Mutating a nanobody against a PqqD family protein

The target is a PqqD family protein from Sulfolobaceae, possibly a single domain of it. Its sequence is: MQKIDNCCNSKKRISALDFLMNQKYTGRNIEGYNTDLIKTPKGIVKLYWKKEGGKIDIRYSSPTCFTTRIALEAICEWICNGEVKNYREAIEKLYEIKGYKVTEDVKNLVYEVFMRIRE

The binder is a 122-residue nanobody, which starts as: EVQLLESGGGEVQPGGSLRLSCAASGSIVSKHVMSWYRQAPGKQREWVSTILRNGYTDYAESVKGRFTISRDNAKNTLYLQMSSLRAEDTAVYYCARLAPGGIIDPESVEYWGQGTLVTVKP

Computed backbone of the complex, before any changes:
């Protein structure tokens, strides 16, 4: 297990590359979690999520594609940390990622993620 | 001064294989996002593949499953292994080092190589 110099905080990810270099929210079938599928032009995205006490723990599995993985990694972090409450806030935050172009396909993916986890 | 020198291009039959090399000087390949691009006659330069500093890779759909990007850190060299080559793969292939934060956008390329020609016979 990797040692952390600052046990209270992680360095904030601000660029597209930051989200790819240390992916923290990838996952596989997790016992006790909801599993959802989202069909995208690049393939099928799998979501593994659980809602307890108003908090959402979410992970994803997706085809290898930088642009899709950046979006999924970012929104999973923000959902888990309570930094975004709906798909519009998530899209607004995606526009703030340095070196990342938010496409219509990415916006649709974000919408679909939030539709699944609202339940 | 950063220099990227491609080699390994040539003529090949359909279904054949080639390995392209990009020898870097003035720059350490493993410390940067490195990519391959290609430009066919009369076409715009297009992205082929990228390798990140952590070794994670991605490919254009047209080459996925047929091409493999890799690097040899001891030789400071980037590679593109091309298999199952087709006529539409004919192009000049360029090695590229991307600016910090760049991933696949050609406007993010900081340094281009001079290119190596790959010709797949009809």
């Amino acid at each position: 297990m990797q040692k952390i110099d600052n046990c209270c905080n992680s360095k904030k990810r601000i660029s597209a590359l930051d989200f790819l270099m240390n992916q923290k929210y990838t996952g596989r079938n997790i016992e006790g979690y909801n599993t959802d599928l989202i069909k995208t032009p690049k393939g099928i995205v799998k979501l593994y999520w659980k809602k307890e006490g108003g908090k959402i723990d979410i992970r994803y599995s997706s085809p290898t594609c930088f642009t899709t993985r950046i979006a999924l990694e970012a929104i999973c972090e923000w959902i888990c940390n309570g930094e975004v409450k709906n798909y519009r806030e998530a899209i607004e935050k995606l526009y703030e990622i340095k070196g990342y172009k938010v496409t219509e396909d990415v916006k649709n993916l974000v919408y679909e993620v939030f539709m699944r986890i609202r339940e | 001064e950063v220099q990227l020198l491609e080699s390994g291009g040539g003529e090949v039959q359909p279904g054949g294989s080639l390995r392209l090399s990009c020898a870097a000087s003035g720059s350490i390949v493993s410390k940067h996002v490195m990519s391959w691009y290609r430009q066919a006659p009369g076409k715009q330069r297009e992205w082929v593949s990228t390798i990140l500093r952590n070794g994670y890779t991605d490919y254009a759909e047209s080459v996925k499953g047929r091409f493999t990007i890799s690097r040899d850190n001891a030789k400071n060299t980037l590679y593109l292994q091309m298999s199952s080559l087709r006529a539409e793969d004919t192009a000049v292939y360029y090695c590229a080092r991307l600016a910090p934060g760049g991933i696949i956008d050609p406007e993010s390329v900081e340094y281009w190589g001079q290119g190596t020609l790959v010709t797949v016979k009809p």

The site on the target includes helical residues such as Ala16, Leu17, Leu20, Met21, Phe66, Arg69 and Ile70, along with neighbouring loops. The starting binder covers this largely hydrophobic surface mainly with its CDR2 loop, joined by Val33 from CDR1 and Ile103 and Ile104 from CDR3. Numbering is sequential along each chain and follows no antibody scheme. All structures here, and all gains, losses and ties, are computed estimates rather than measurements.

Is Leu52Ile, in the binder's CDR2, worth making? Probably, yes: a gain in binding is predicted. Both side chains lie against the target's Leu17, Leu20, Met21 and Phe66, so the contacts alone do not explain the gain. Isoleucine branches closer to the backbone and may fit this hydrophobic patch more snugly. The mutation is kept, and each trial builds on, and is compared with, the best design so far.

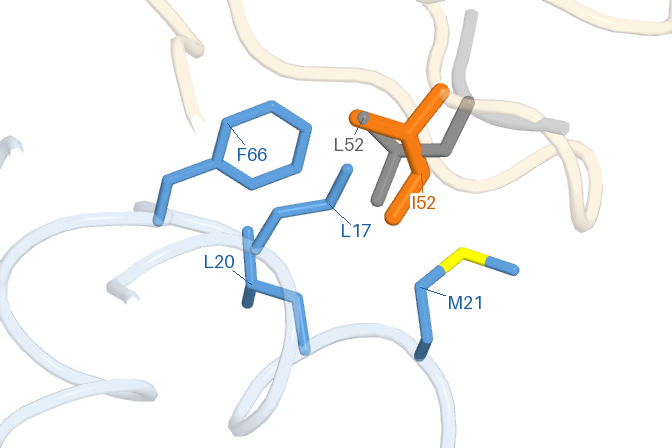
Leu52Ile, with the old side chain in gray, the new one in orange and the target's Leu17, Leu20, Met21 and Phe66 in blue. Dashes in these pictures mark polar contacts in a single prediction; a bond that most other predictions lack is treated as absent in the text.

Does Asp58Leu in CDR2 improve binding, or is it a liability? It is predicted to be a severe liability. Asp58 rests against the target's Cys65 and Phe66 and hydrogen-bonds to the Phe66 backbone. A leucine side chain cannot make that bond, which may be why the variant cannot be placed reliably on the target. Asp58 stays.

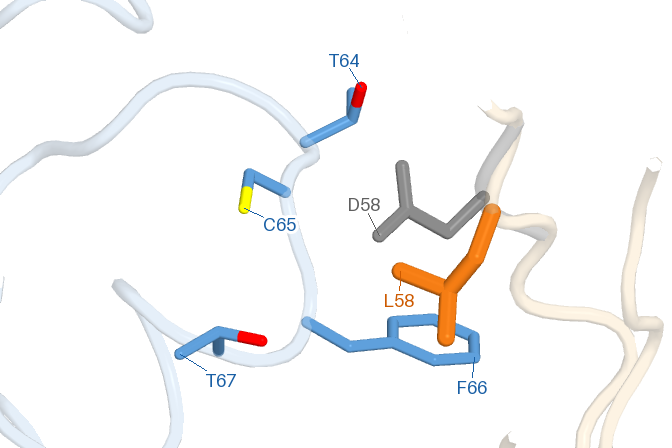
Asp58Leu, laid onto the earlier design's pose, with the target's Thr64, Cys65, Phe66 and Thr67.

What is the verdict on Ser108Phe in CDR3? Strongly detrimental to predicted binding. Ser108 has no consistent contact with the target, and the variant's bound position is uncertain, so contacts offer no explanation. Perhaps the bulky ring disturbs CDR3 in this design. The mutation is not carried forward.

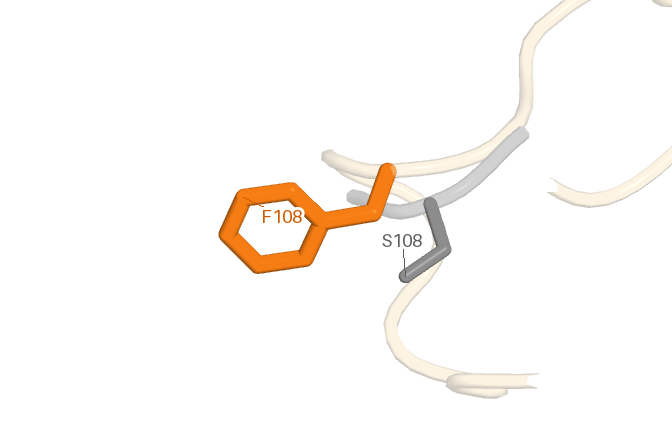
Ser108Phe, laid onto the earlier design's pose, with no target residue close enough to draw.

If Tyr56Gln were made in CDR2, would the binder lose its grip? No, its grip is expected to tighten. In the best design so far, Tyr56 touches only the target's Phe66. Glutamine preserves that contact, and its amide hydrogen-bonds to the target's Arg69 and Leu20 backbone. Elsewhere, binder Gly101 gains a backbone hydrogen bond with target Leu17 and binder Ile103 reaches target Ile70, while binder Asn54 loses its bond to the backbone of target Met21. A slimmer, flexible side chain may let the interface settle better. Gln56 is kept.

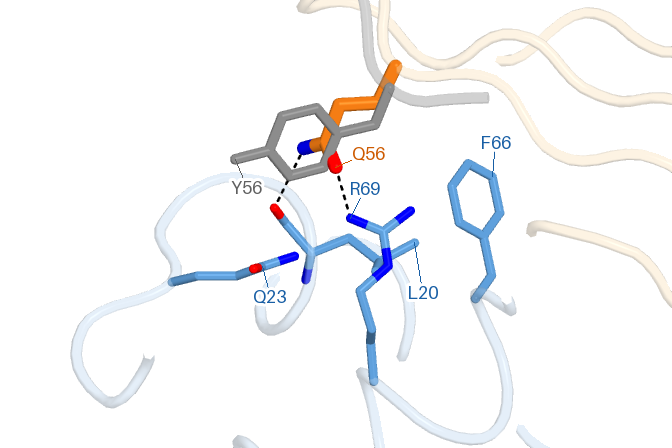
Tyr56Gln beside the target's Leu20, Gln23, Phe66 and Arg69.

Could you tell me whether Asn54His in CDR2 loses or gains affinity? It loses predicted affinity. Both residues sit against the target's Met21, so no lost contact accounts for the drop. The larger ring may simply fit this part of the loop less well than a compact amide. Asn54 stays.

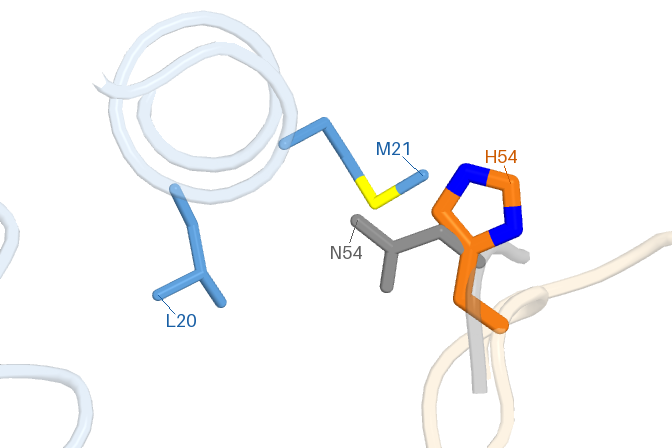
Asn54His beside the target's Leu20 and Met21.

Is Gly101Ser in the binder's CDR3 worth it? Not for binding; little change is expected. Glycine's backbone hydrogen bond with target Leu17 gives way to serine's contact with target Lys98. Binder Ile103 leaves the target's Ala16 and Ile70, but new hydrogen bonds join binder Asn54 to the backbone of target Met21, and the backbone of binder Thr57 to target Arg69. These changes seem to cancel, and Gly101 stays.

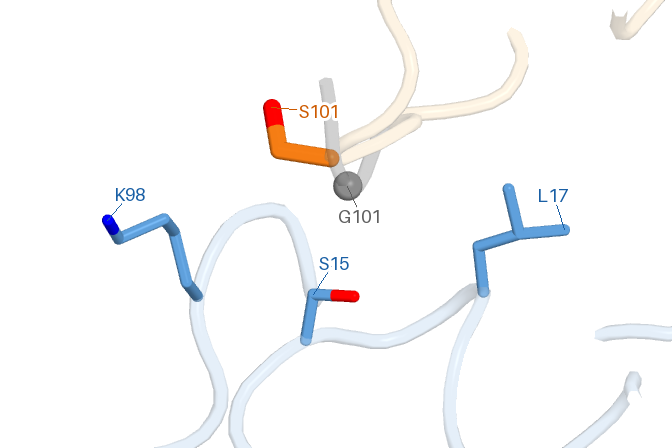
Gly101Ser with the target's Ser15, Leu17 and Lys98.

Does Gly102Ala in CDR3 help binding or hinder it? It is predicted to help. Gly102 makes no lasting contact, and alanine only grazes the target's Gly99. So light a touch explains little, though alanine also restricts the backbone and may steady the loop in a useful shape. Ala102 is kept.

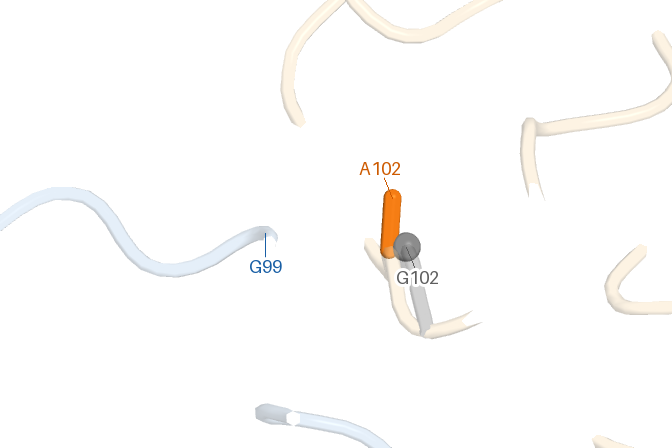
Gly102Ala near the target's Gly99.

And the verdict on Ser108Phe, with Gln56 and Ala102 now in place? Beneficial, by prediction. Serine still has no steady partner, whereas the phenylalanine ring lies against the target's Gly99, where the absence of a side chain leaves the backbone accessible. Binder Asp105 also gains a salt bridge with target Lys101. The two intervening mutations may have positioned CDR3 to use the ring, although this trial cannot separate their roles. Phe108 is kept.

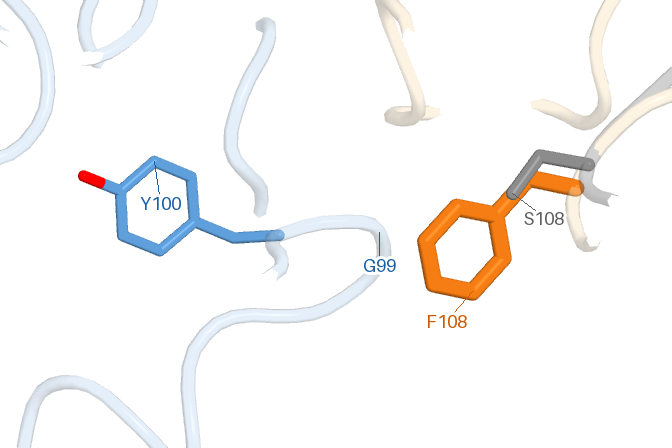
Ser108Phe with the target's Gly99 and Tyr100.

Would Ile103Phe in CDR3 cost the binder its grip? Yes, the modelled grip loosens greatly. Ile103 nestles among the target's Leu17, Phe66 and Ile70. Phenylalanine keeps the latter two but trades Leu17 for Ala16, and binder Gly101 loses its backbone bond with target Leu17. Both side chains are hydrophobic, so the likely problem is shape, with the broad ring displacing the nearby backbone. Ile103 stays.

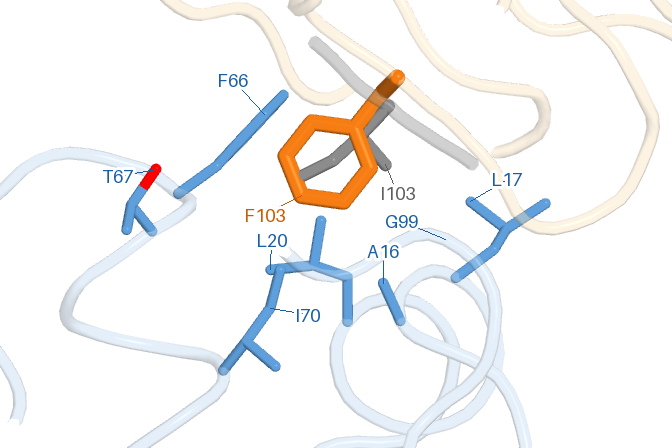
Ile103Phe among the target's Ala16, Leu17, Leu20, Phe66, Thr67, Ile70 and Gly99.

Does Gln56Met in CDR2 lose or gain affinity against the best design so far? Neither; predicted affinity is about the same. Methionine retains the contact with target Phe66 but gives up the hydrogen bonds to the target's Leu20 and Arg69. This suggests that glutamine's advantage over tyrosine owes more to its slender, flexible shape, which methionine shares, than to those bonds. Gln56 stays.

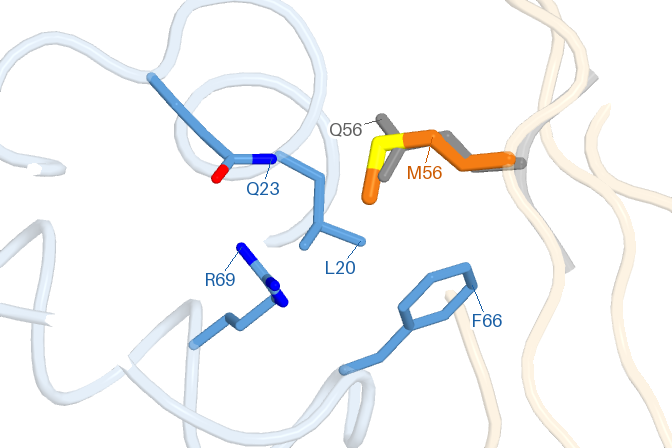
Gln56Met beside the target's Leu20, Gln23, Phe66 and Arg69.

Is Arg53Pro in CDR2 worth trying? Probably, since binding is predicted to rise. Arginine touches only the target's Met21, while proline meets both Leu17 and Met21. Its compact nonpolar ring plausibly suits that pair and may stiffen the loop. Binder Ile103 also shifts, leaving the target's Leu17 and Phe66 and forming a backbone-to-backbone hydrogen bond with target Gly99. Pro53 is kept.

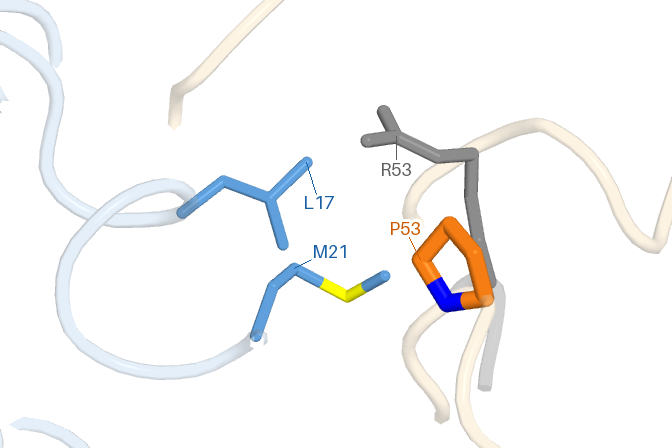
Arg53Pro with the target's Leu17 and Met21.

Is Glu107Tyr in CDR3 an improvement or a liability? Neither; it is computed to be about neutral. Glu107 only brushes the target's Lys101, and tyrosine finds no stable partner, so the position appears peripheral. Binder Ile104 loses contact with target Phe66 at no evident cost. Glu107 stays.

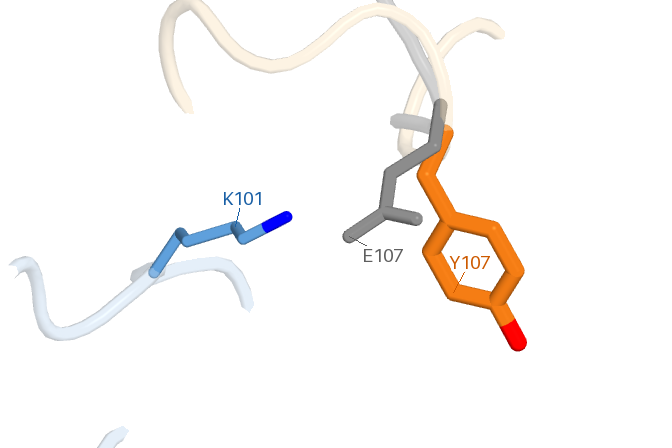
Glu107Tyr near the target's Lys101.

What is the verdict on Pro53Tyr in CDR2? Detrimental to predicted binding. Tyrosine keeps proline's contact with target Met21 but misses Leu17. Binder Ile103 returns to target Leu17 and loses its backbone bond with target Gly99, while binder Ile104 leaves target Phe66. Like arginine, tyrosine may be too large, or constrain the backbone too little, to reproduce proline's fit. Pro53 stays.

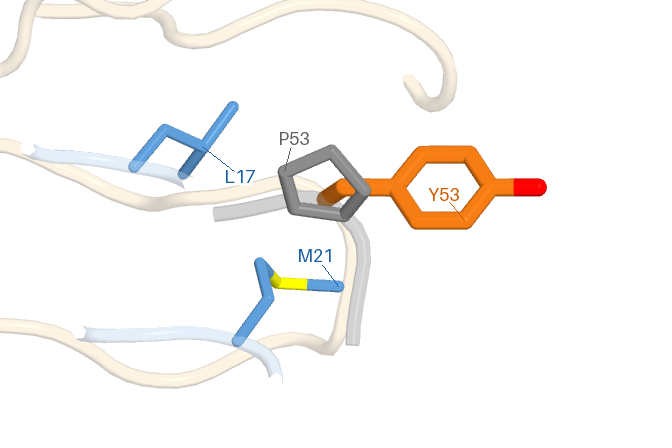
Pro53Tyr with the target's Leu17 and Met21.

If Asp58Asn were made in CDR2, would the grip weaken? Yes, it is expected to loosen. Asparagine retains aspartate's contacts with the target's Cys65 and Phe66, including the hydrogen bond, and adds a bond to the backbone of target Thr64. Binder Ile104 leaves target Phe66, but that loss is tolerated with Glu107Tyr. The missing negative charge is a likelier cause, since a carboxylate generally accepts stronger hydrogen bonds than an amide. Asp58 stays.

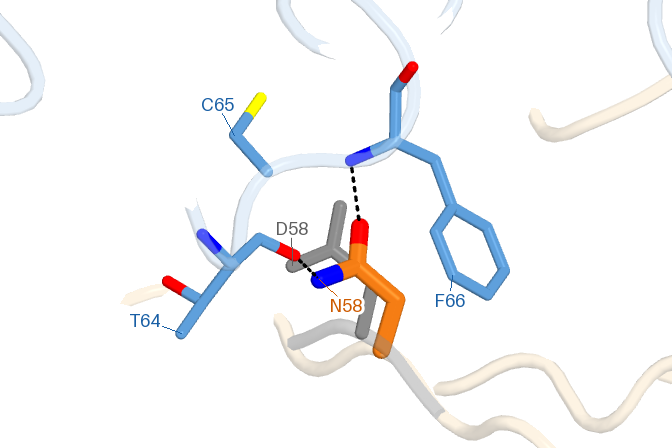
Asp58Asn beside the target's Thr64, Cys65 and Phe66.

Could you say whether Gly101His in the binder's CDR3 loses or gains affinity? A loss is predicted. Glycine makes backbone hydrogen bonds with the target's Ala16 and Leu17; histidine keeps only the second, while touching target Ser15 and Lys98. Binder Ile103 regains target Leu17 and Phe66, but both it and Ala102 part from target Gly99, and binder Pro53 leaves target Leu17. The ring seems to disrupt the loop's fit more than the smaller serine does. Gly101 stays.

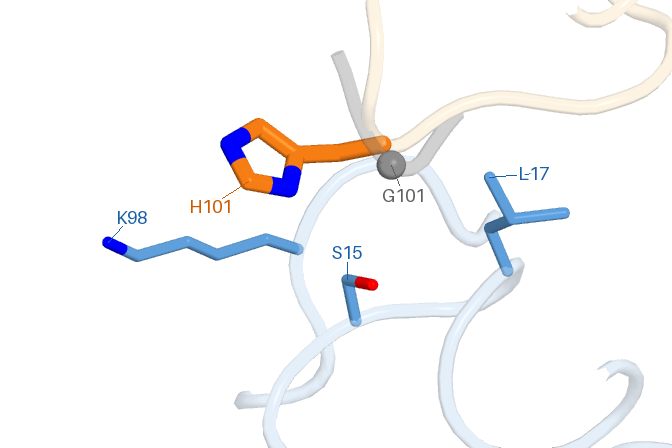
Gly101His with the target's Ser15, Leu17 and Lys98.

Is Ala102Asn in CDR3 worth making? Probably not; binding is predicted to fall. Alanine now sits against the target's Gly99, which asparagine scarcely reaches. The backbone bonds from binder Gly101 to target Ala16 and from binder Ile103 to target Gly99 disappear, and Ile103 trades target Ala16 for Leu20 and Phe66. A larger, polar side chain may keep the two backbones apart. Ala102 stays.

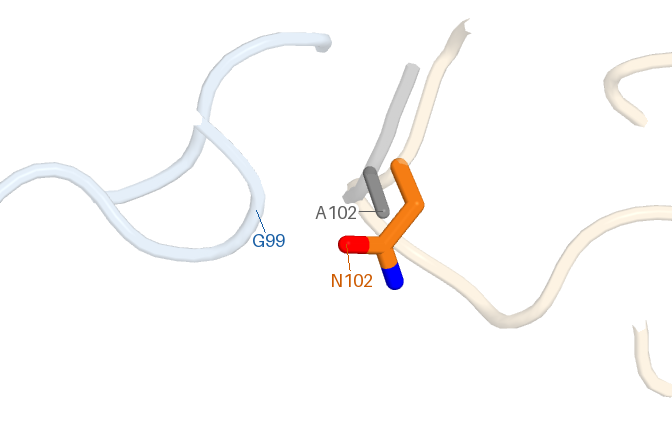
Ala102Asn near the target's Gly99.

The best design overall combines Leu52Ile, Arg53Pro, Tyr56Gln, Gly102Ala and Ser108Phe. It is predicted to bind far better than the start, with a confidently modelled interface. Its sequence is: EVQLLESGGGEVQPGGSLRLSCAASGSIVSKHVMSWYRQAPGKQREWVSTIIPNGQTDYAESVKGRFTISRDNAKNTLYLQMSSLRAEDTAVYYCARLAPGAIIDPEFVEYWGQGTLVTVKP

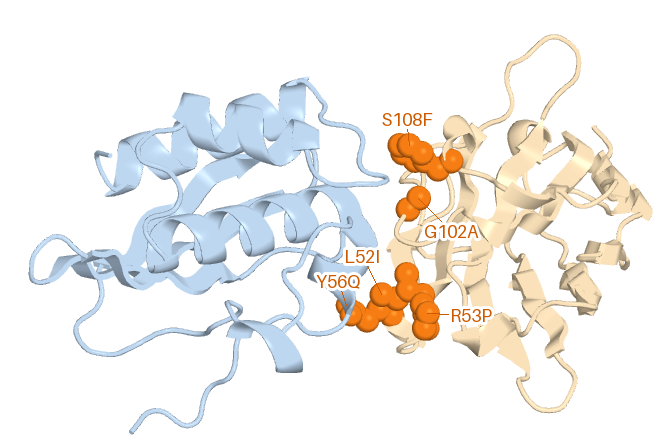
The whole final complex, with the target in pale blue, the binder in pale orange and the side chains that differ from the start as orange spheres.

What, then, does this target want from a binder? In CDR2, the predictions favor compact nonpolar residues, Ile52 and Pro53, over the target's Leu17 and Met21. They prefer asparagine to histidine at 54, a slender glutamine or methionine at 56, and a charged aspartate at 58 against the backbone of target Phe66.

In CDR3, they favor a small residue at 101, alanine at 102 and isoleucine at 103, a stretch that hydrogen-bonds to the target's backbone at Ala16, Leu17 and Gly99. Binder Phe108 lies on the target's Gly99 and Tyr100, accompanied by the salt bridge from binder Asp105 to target Lys101, but is favored only in the trial with Gln56 and Ala102 present. The predictions argue against bulky aromatic rings at binder positions 53, 101 and 103, asparagine at 102, and giving up the carboxylate at 58.